Engineer: The target is a response regulatory domain-containing protein from Halobacteriovorax: MTKKILLLDDEEGLLDLLGDFVEDMGHEVELFSNPIAALESYKNASDDYKMIITDHTMPELSGLSLISQVRETNKEIPCILTSGTAFDEIESLTSSDANFYYLKKPYKKVNLQELLDKINC

The starting minibinder is: QKKIDFKEFLRDILSALKKIVKKAEDSEDPDEVKELLDEIFDKAWEIYAVYQQMKNNSDPNGDIEELYKEFLKMIKALFKKLDKLLKEREKKQ

Here is the predicted structure of the unmutated complex.
């Protein structure tokens, strides 16, 4: 049974489309539009996931806050944060967490592909 | 004051998407079809970016949002169509 990518973005139309792109790149994906539900699913079945891709700006729980909670129990799972704007915490995390990655929105399909290939999942 | 006409923008997007699809249907080269799939992905981001600029404008009936959602659904359908074509071209090679 292959592990899947947890893909989280509260923009449902974009989420659905990105899911298709990630599947085209050869990965099984589970889609979440609600960050609380995504975090609960991860906590209940963390062994099912090989990577987290999450948007940052979402109601109720930001992407960074979700990643921070994941890091309480898993320092190694690759986490890709996507955001329309960069901010200082991203630069700090990129330097201090070898498994944290950032993609600025908008990004090209090739940029996501190259990052997924680099992570070797 | 500059005002983006979302309907005019989407007409231009539709024209570009029709060209992409026709080119993919006419192509025997899987690498060309892969590039055309990347162009469809780029169009999705263009629609998203313009919509984000406009959603702070008044949209009392939800007309702008409805058009946006319709176009993202069309993009998804076209992506699936071209992905199917790509797989058919790869089998012939």

All structures and binding outcomes here are computed rather than measured.

Binder W45 lies against target L14, K105, P106 and Y107, hydrogen-bonding to Y107's backbone, while binder Y48 touches target E11 and L14. Describe how W45M+Y48W binds compared with the start.

Analyst: It is predicted to bind far more tightly and becomes the running best. M45 keeps target L14, P106 and Y107 but loses the hydrogen bond, and W48 covers L14 and K105. Binder D42 gains a hydrogen bond to target K109's backbone. Moving the bulky ring along the second helix may improve the fit, though neither swap is isolated.

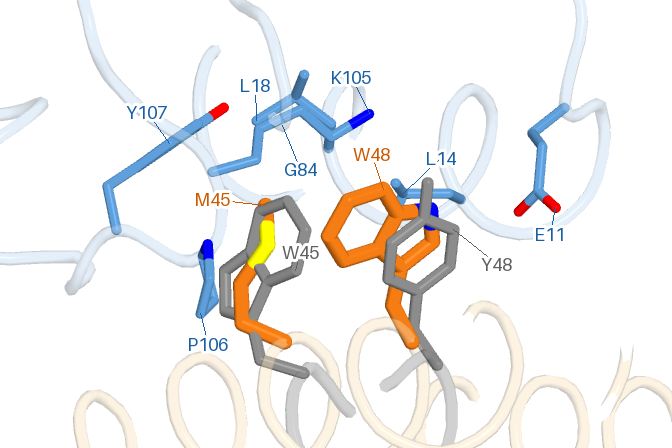
W45M+Y48W near target L14, K105, P106 and Y107, with old side chains gray, new ones orange and target residues blue. Throughout, dashed lines are the polar contacts of just the one model drawn; the text counts only contacts that most of the models share.

Engineer: On the binder's third helix, L72 rests on target G13, and D83 sits near the like-charged target D24. Would L72V+D83S lose grip?

Analyst: Yes, its predicted grip loosens. V72 still meets target G13 and S83 only grazes D24, while binder K87 loses its salt bridge to D24. That loss, or valine's shorter reach, may outweigh any relief from repulsion.

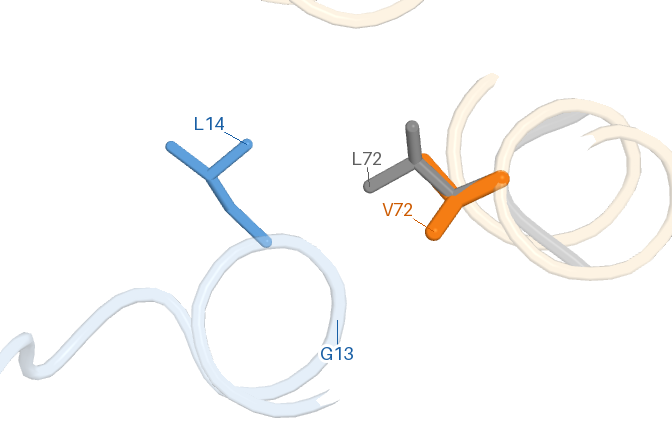
L72V beside target G13 and L14.

Engineer: Binder D42 touches target K108 and bonds to K109's backbone, and binder L72 meets target G13. Does D42E+L72I improve or worsen binding?

Analyst: It worsens predicted binding greatly. I72 keeps target G13 and E42 keeps K108, but the backbone bond disappears, as does binder A49's contact with target P106. Glutamate may be too long to place that bond.

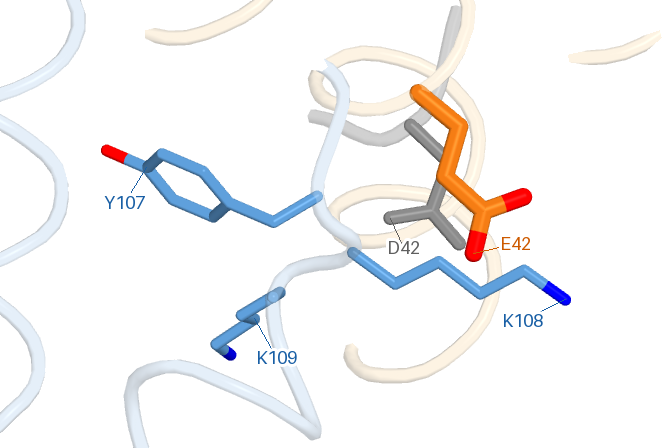
D42E beside target Y107, K108 and K109.

Engineer: From those same contacts, how does D42Y+L72F compare with the running best?

Analyst: It binds far more weakly in the predictions. F72 touches target G13 and L14, but Y42 trades K108 and K109 for P106, and binder D38 loses its salt bridge to K109. Both replacements of D42 forfeit the backbone bond, suggesting aspartate matters, although position 72 changes each time too.

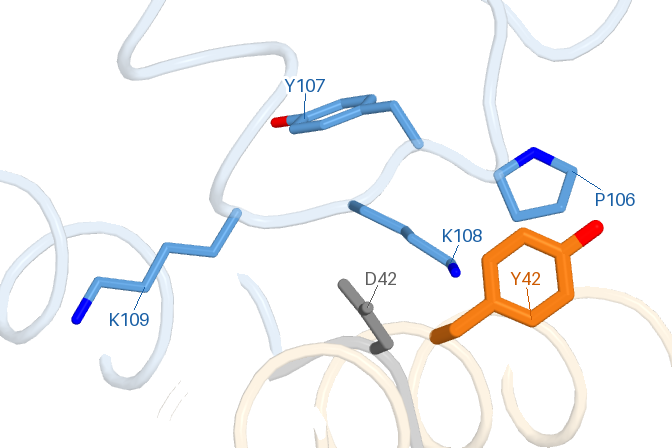
D42Y near target P106, Y107, K108 and K109.

Engineer: Binder F41 nestles among target L18, F21, Y107, K108 and K109, and binder Q52 hydrogen-bonds to target E11. Would F41W+Q52K loosen the grip?

Analyst: No, the computed grip stays about the same, so neither swap is kept. W41 adds target L14, L17 and a bond to Y107's backbone, while K52 forms a salt bridge with E11. The pocket seems to accept a larger aromatic, but the extra contacts bring no clear gain.

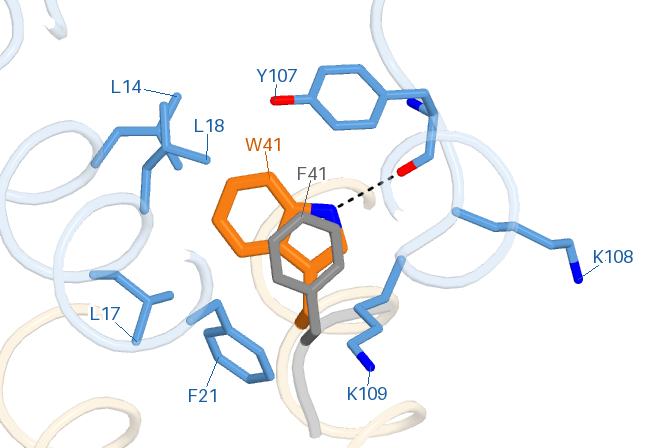
F41W among target L14, L17, L18, F21 and Y107.

Engineer: Binder L37 brushes target F21 and D24, and binder W48 covers target L14 and K105. Does L37Q+W48Y help or hurt?

Analyst: It is predicted to hurt badly. Q37 skims target D24 and K109, and Y48 touches E11, L14 and K105, while binder K87's bridge to D24 goes. Tryptophan's broader ring may cover this patch better, or polar glutamine may suit position 37 poorly.

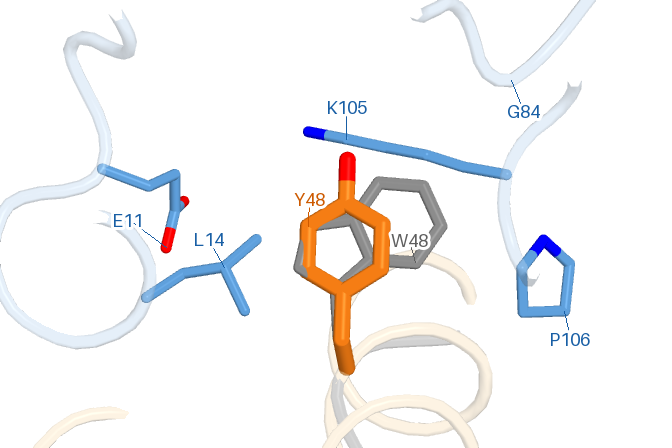
W48Y near target E11, L14 and K105.

Engineer: Binder D38 forms a salt bridge with target K109, and binder F41 fills the pocket by target L18 and F21. Describe how D38T+F41L binds.

Analyst: Far more weakly, by prediction. No reliable bound arrangement emerges, so new contacts cannot be read. Losing a charge pair and an aromatic anchor together is a plausible cause.

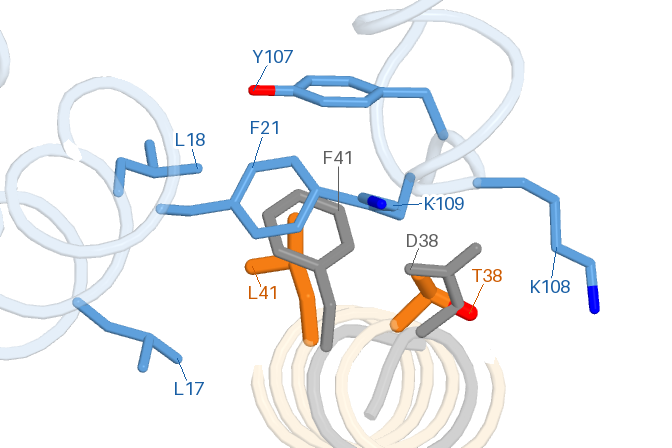
F41L+D38T near target L18, F21, Y107 and K109.

Engineer: Binder L37 grazes target F21 and D24, while binder K76 forms salt bridges with target D16 and D20. Would L37M+K76R lose grip?

Analyst: No, its predicted grip tightens, making it the running best. M37 remains peripheral. R76 keeps both bridges and now also lies against target L17 and D20, although binder K87's bridge to D24 is lost. Arginine's broad charged end may suit this acidic stretch, but methionine could contribute.

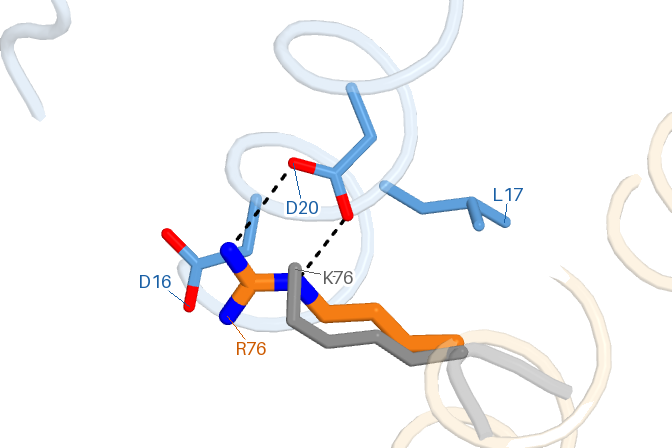
K76R beside target D16, L17 and D20.

Engineer: Binder E65 and R89 have no lasting contact with the target. Does E65R+R89K improve or worsen binding?

Analyst: Neither; it looks neutral in the predictions and is set aside. The new residues also stay clear of the target, which probably explains it. Binder Y68 loses some contact with target E11 at no evident cost.

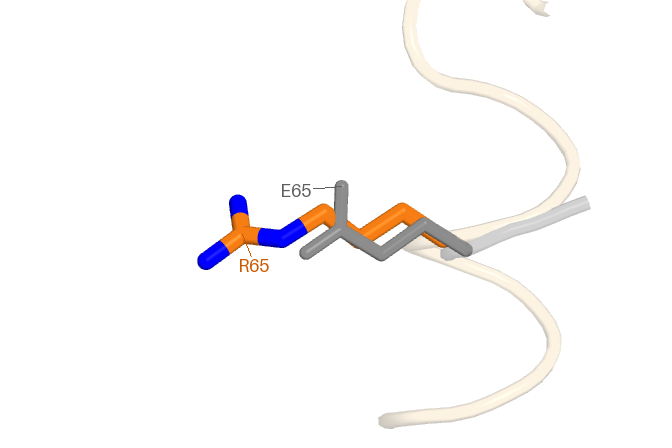
E65R, with no target residue close enough to be drawn.

Engineer: Binder I75 leans on target L17, and binder D83 still faces target D24. How does I75L+D83K compare?

Analyst: It is expected to bind more tightly and becomes the running best. L75 only brushes target L17, while K83 forms a salt bridge with D24. Turning repulsion into attraction is the likeliest explanation, and serine earlier offered no such attraction, though both variants carry another swap.

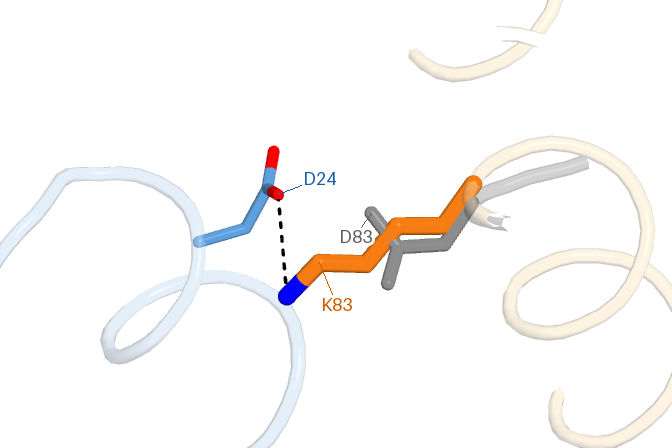
D83K beside target D24.

Engineer: Binder F41 occupies its pocket by target L18 and F21, and binder M45 contacts target L14, P106 and Y107. Would F41K+M45A loosen the grip?

Analyst: Yes, the predicted grip loosens drastically, with no dependable placement on the target. Putting a charge into a greasy pocket while trimming its neighbor probably dismantles the hydrophobic center of the interface.

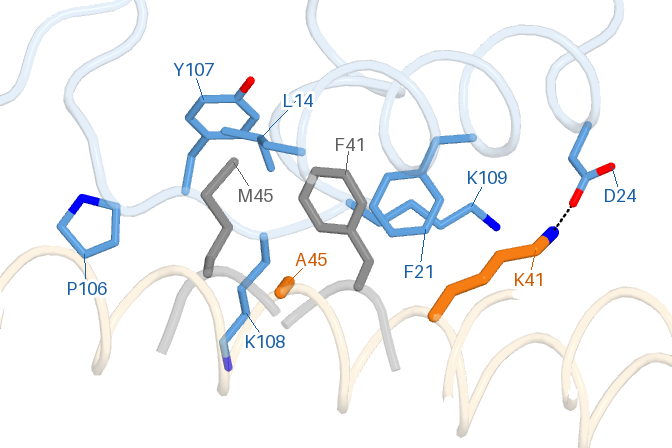
F41K+M45A near target L14, F21, P106 and Y107.

Engineer: Binder L72 now touches target G13 and L14, and binder F79 spans target D20, F21 and D24. Does L72Y+F79V help or hurt?

Analyst: Neither, as modelled, so the running best stands. Y72 keeps target G13 and L14, V79 holds only F21, and binder W48 gains target E11. Both swaps may be harmless, or a gain from one may hide a loss from the other.

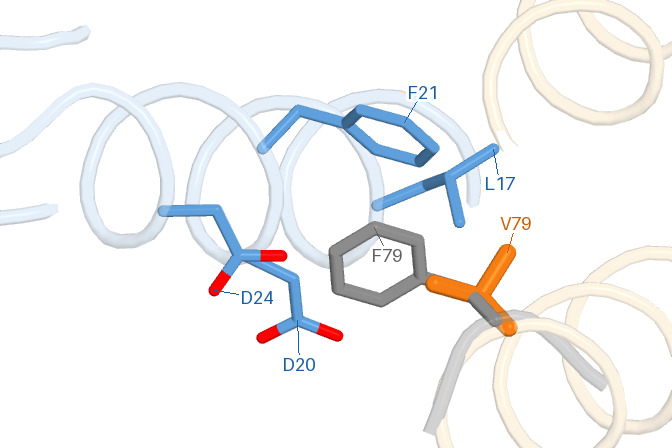
F79V near target D20, F21 and D24.

Engineer: Binder D38 pairs with target K109, and binder F41 reaches target L18, F21 and Y107 through K109. Describe how D38E+F41N binds.

Analyst: It is predicted to bind far more weakly. E38 loses the salt bridge and merely skims target F21 and Q113, while N41 retains only K109. Small, polar asparagine probably leaves the pocket unfilled. Every nonaromatic replacement of F41 has fared badly, though always alongside another swap.

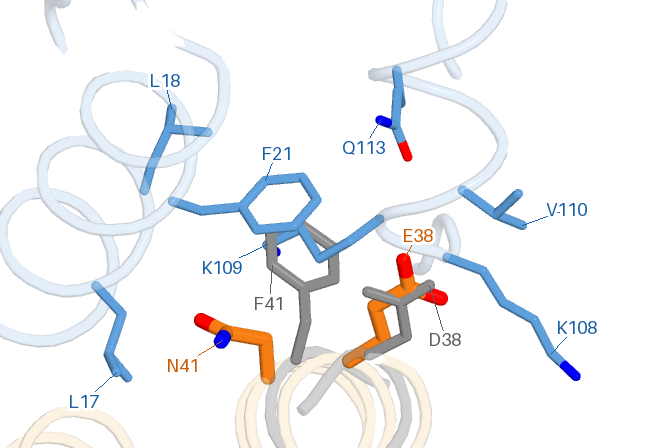
F41N+D38E near target L18, F21, K109 and Q113.

Engineer: Binder A44 grazes target L17, and binder L72 rests on target G13 and L14. Would A44G+L72Y lose grip?

Analyst: No, its computed grip tightens, and it becomes the running best. G44 lightly touches target L14 and L17, and Y72 extends to L17. Binder F41 gains target L112, M45 gains L18 and W48 gains E11, while R76 loses some contact with D20. Removing a methyl group may make room for tyrosine and let the helices settle closer. L72Y gave no net gain alongside F79V, so its partner seems to matter.

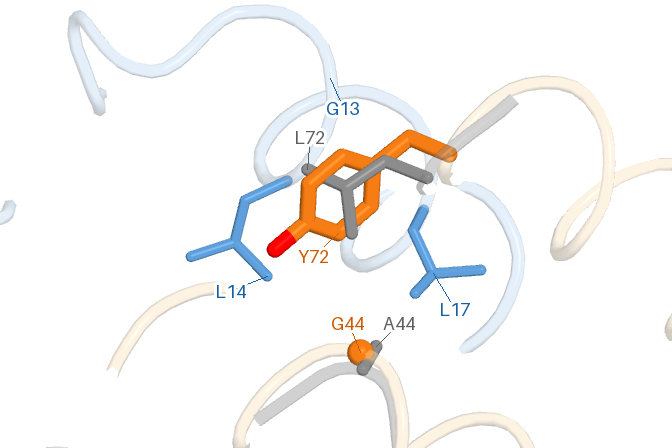
L72Y+A44G beside target G13, L14 and L17.

Engineer: Neither E25, on the binder's first helix, nor binder E65 steadily touches the target. Does E25Q+E65R improve or worsen binding?

Analyst: Predicted binding hardly changes, and the swaps are dropped. Q25 and R65 make no stable contacts either, so these charges probably lie too far out to matter.

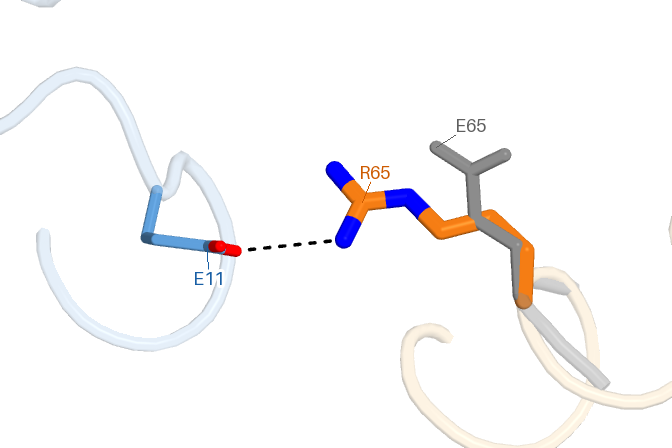
E65R with target E11.

Engineer: Binder G44 skims target L14 and L17, and binder L75 now sits against target L17. How does G44D+L75V compare?

Analyst: It binds far more weakly in the predictions. D44 presses on target L17, and V75 loses steady contact. Binder I40 loses target F21, F41 loses L112 and M45 loses L18. A carboxylate against leucine is a poor match and may wedge the surfaces apart, while valine may fall short.

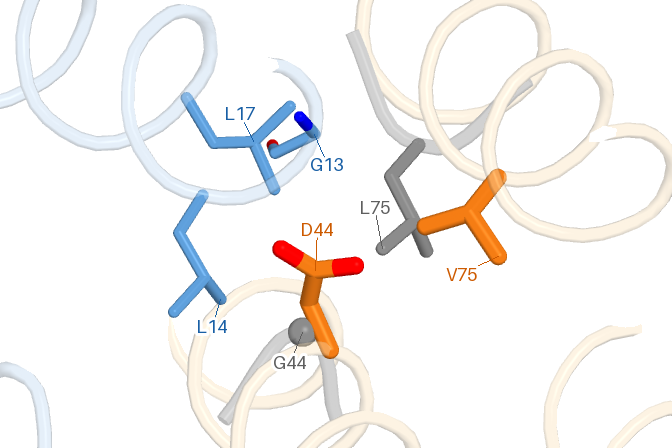
G44D+L75V near target G13, L14 and L17.

Engineer: Binder K34 has no steady partner, while binder Y68 touches and hydrogen-bonds to target E11. Would K34R+Y68L loosen the grip?

Analyst: No, the expected grip is about the same, so neither swap is kept. R34 bridges to target D24 but approaches the like-charged K109. L68 only grazes target E11, and binder Q52's bond to E11 vanishes too. Those bonds may be dispensable, or the new bridge may compensate.

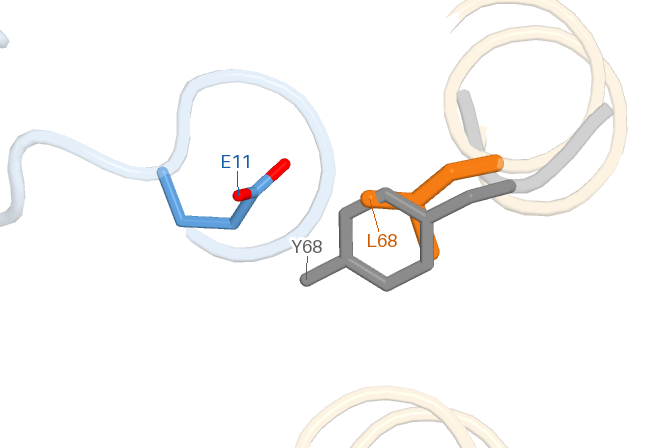
Y68L beside target E11.

Engineer: Which design is best overall, and what does this target want from a binder?

Analyst: The best carries L37M+A44G+W45M+Y48W+L72Y+I75L+K76R+D83K and is predicted to bind far more tightly than the start, with a confidently modelled interface: QKKIDFKEFLRDILSALKKIVKKAEDSEDPDEVKELMDEIFDKGMEIWAVYQQMKNNSDPNGDIEELYKEFYKMLRALFKKLKKLLKEREKKQ

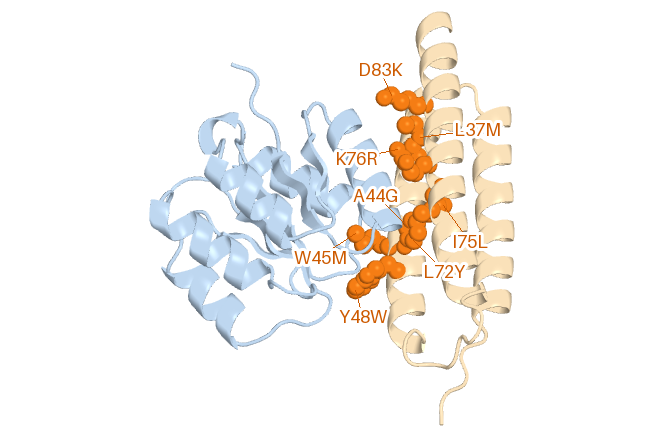
The final complex, with the target pale blue, the binder pale orange and side chains that differ from the start as orange spheres.

Analyst: The predictions favor a hydrophobic center on the binder's second helix: an aromatic at 41 against target L18, F21 and Y107, methionine at 45, and tryptophan at 48 over target L14 and K105. They also favor glycine at 44 together with tyrosine at 72, which covers target G13, L14 and L17.

Around that center, they favor matched charges: binder D38 and D42 toward target K108 and K109, binder R76 toward target D16 and D20, and binder K83 toward target D24. Binder positions 25, 65 and 89 seem to matter little.

They argue against nonaromatic residues at binder position 41, a charge at 44, and replacing the aspartates at 38 or 42, even with glutamate. Because all swaps come in pairs, each single-position preference remains an inference.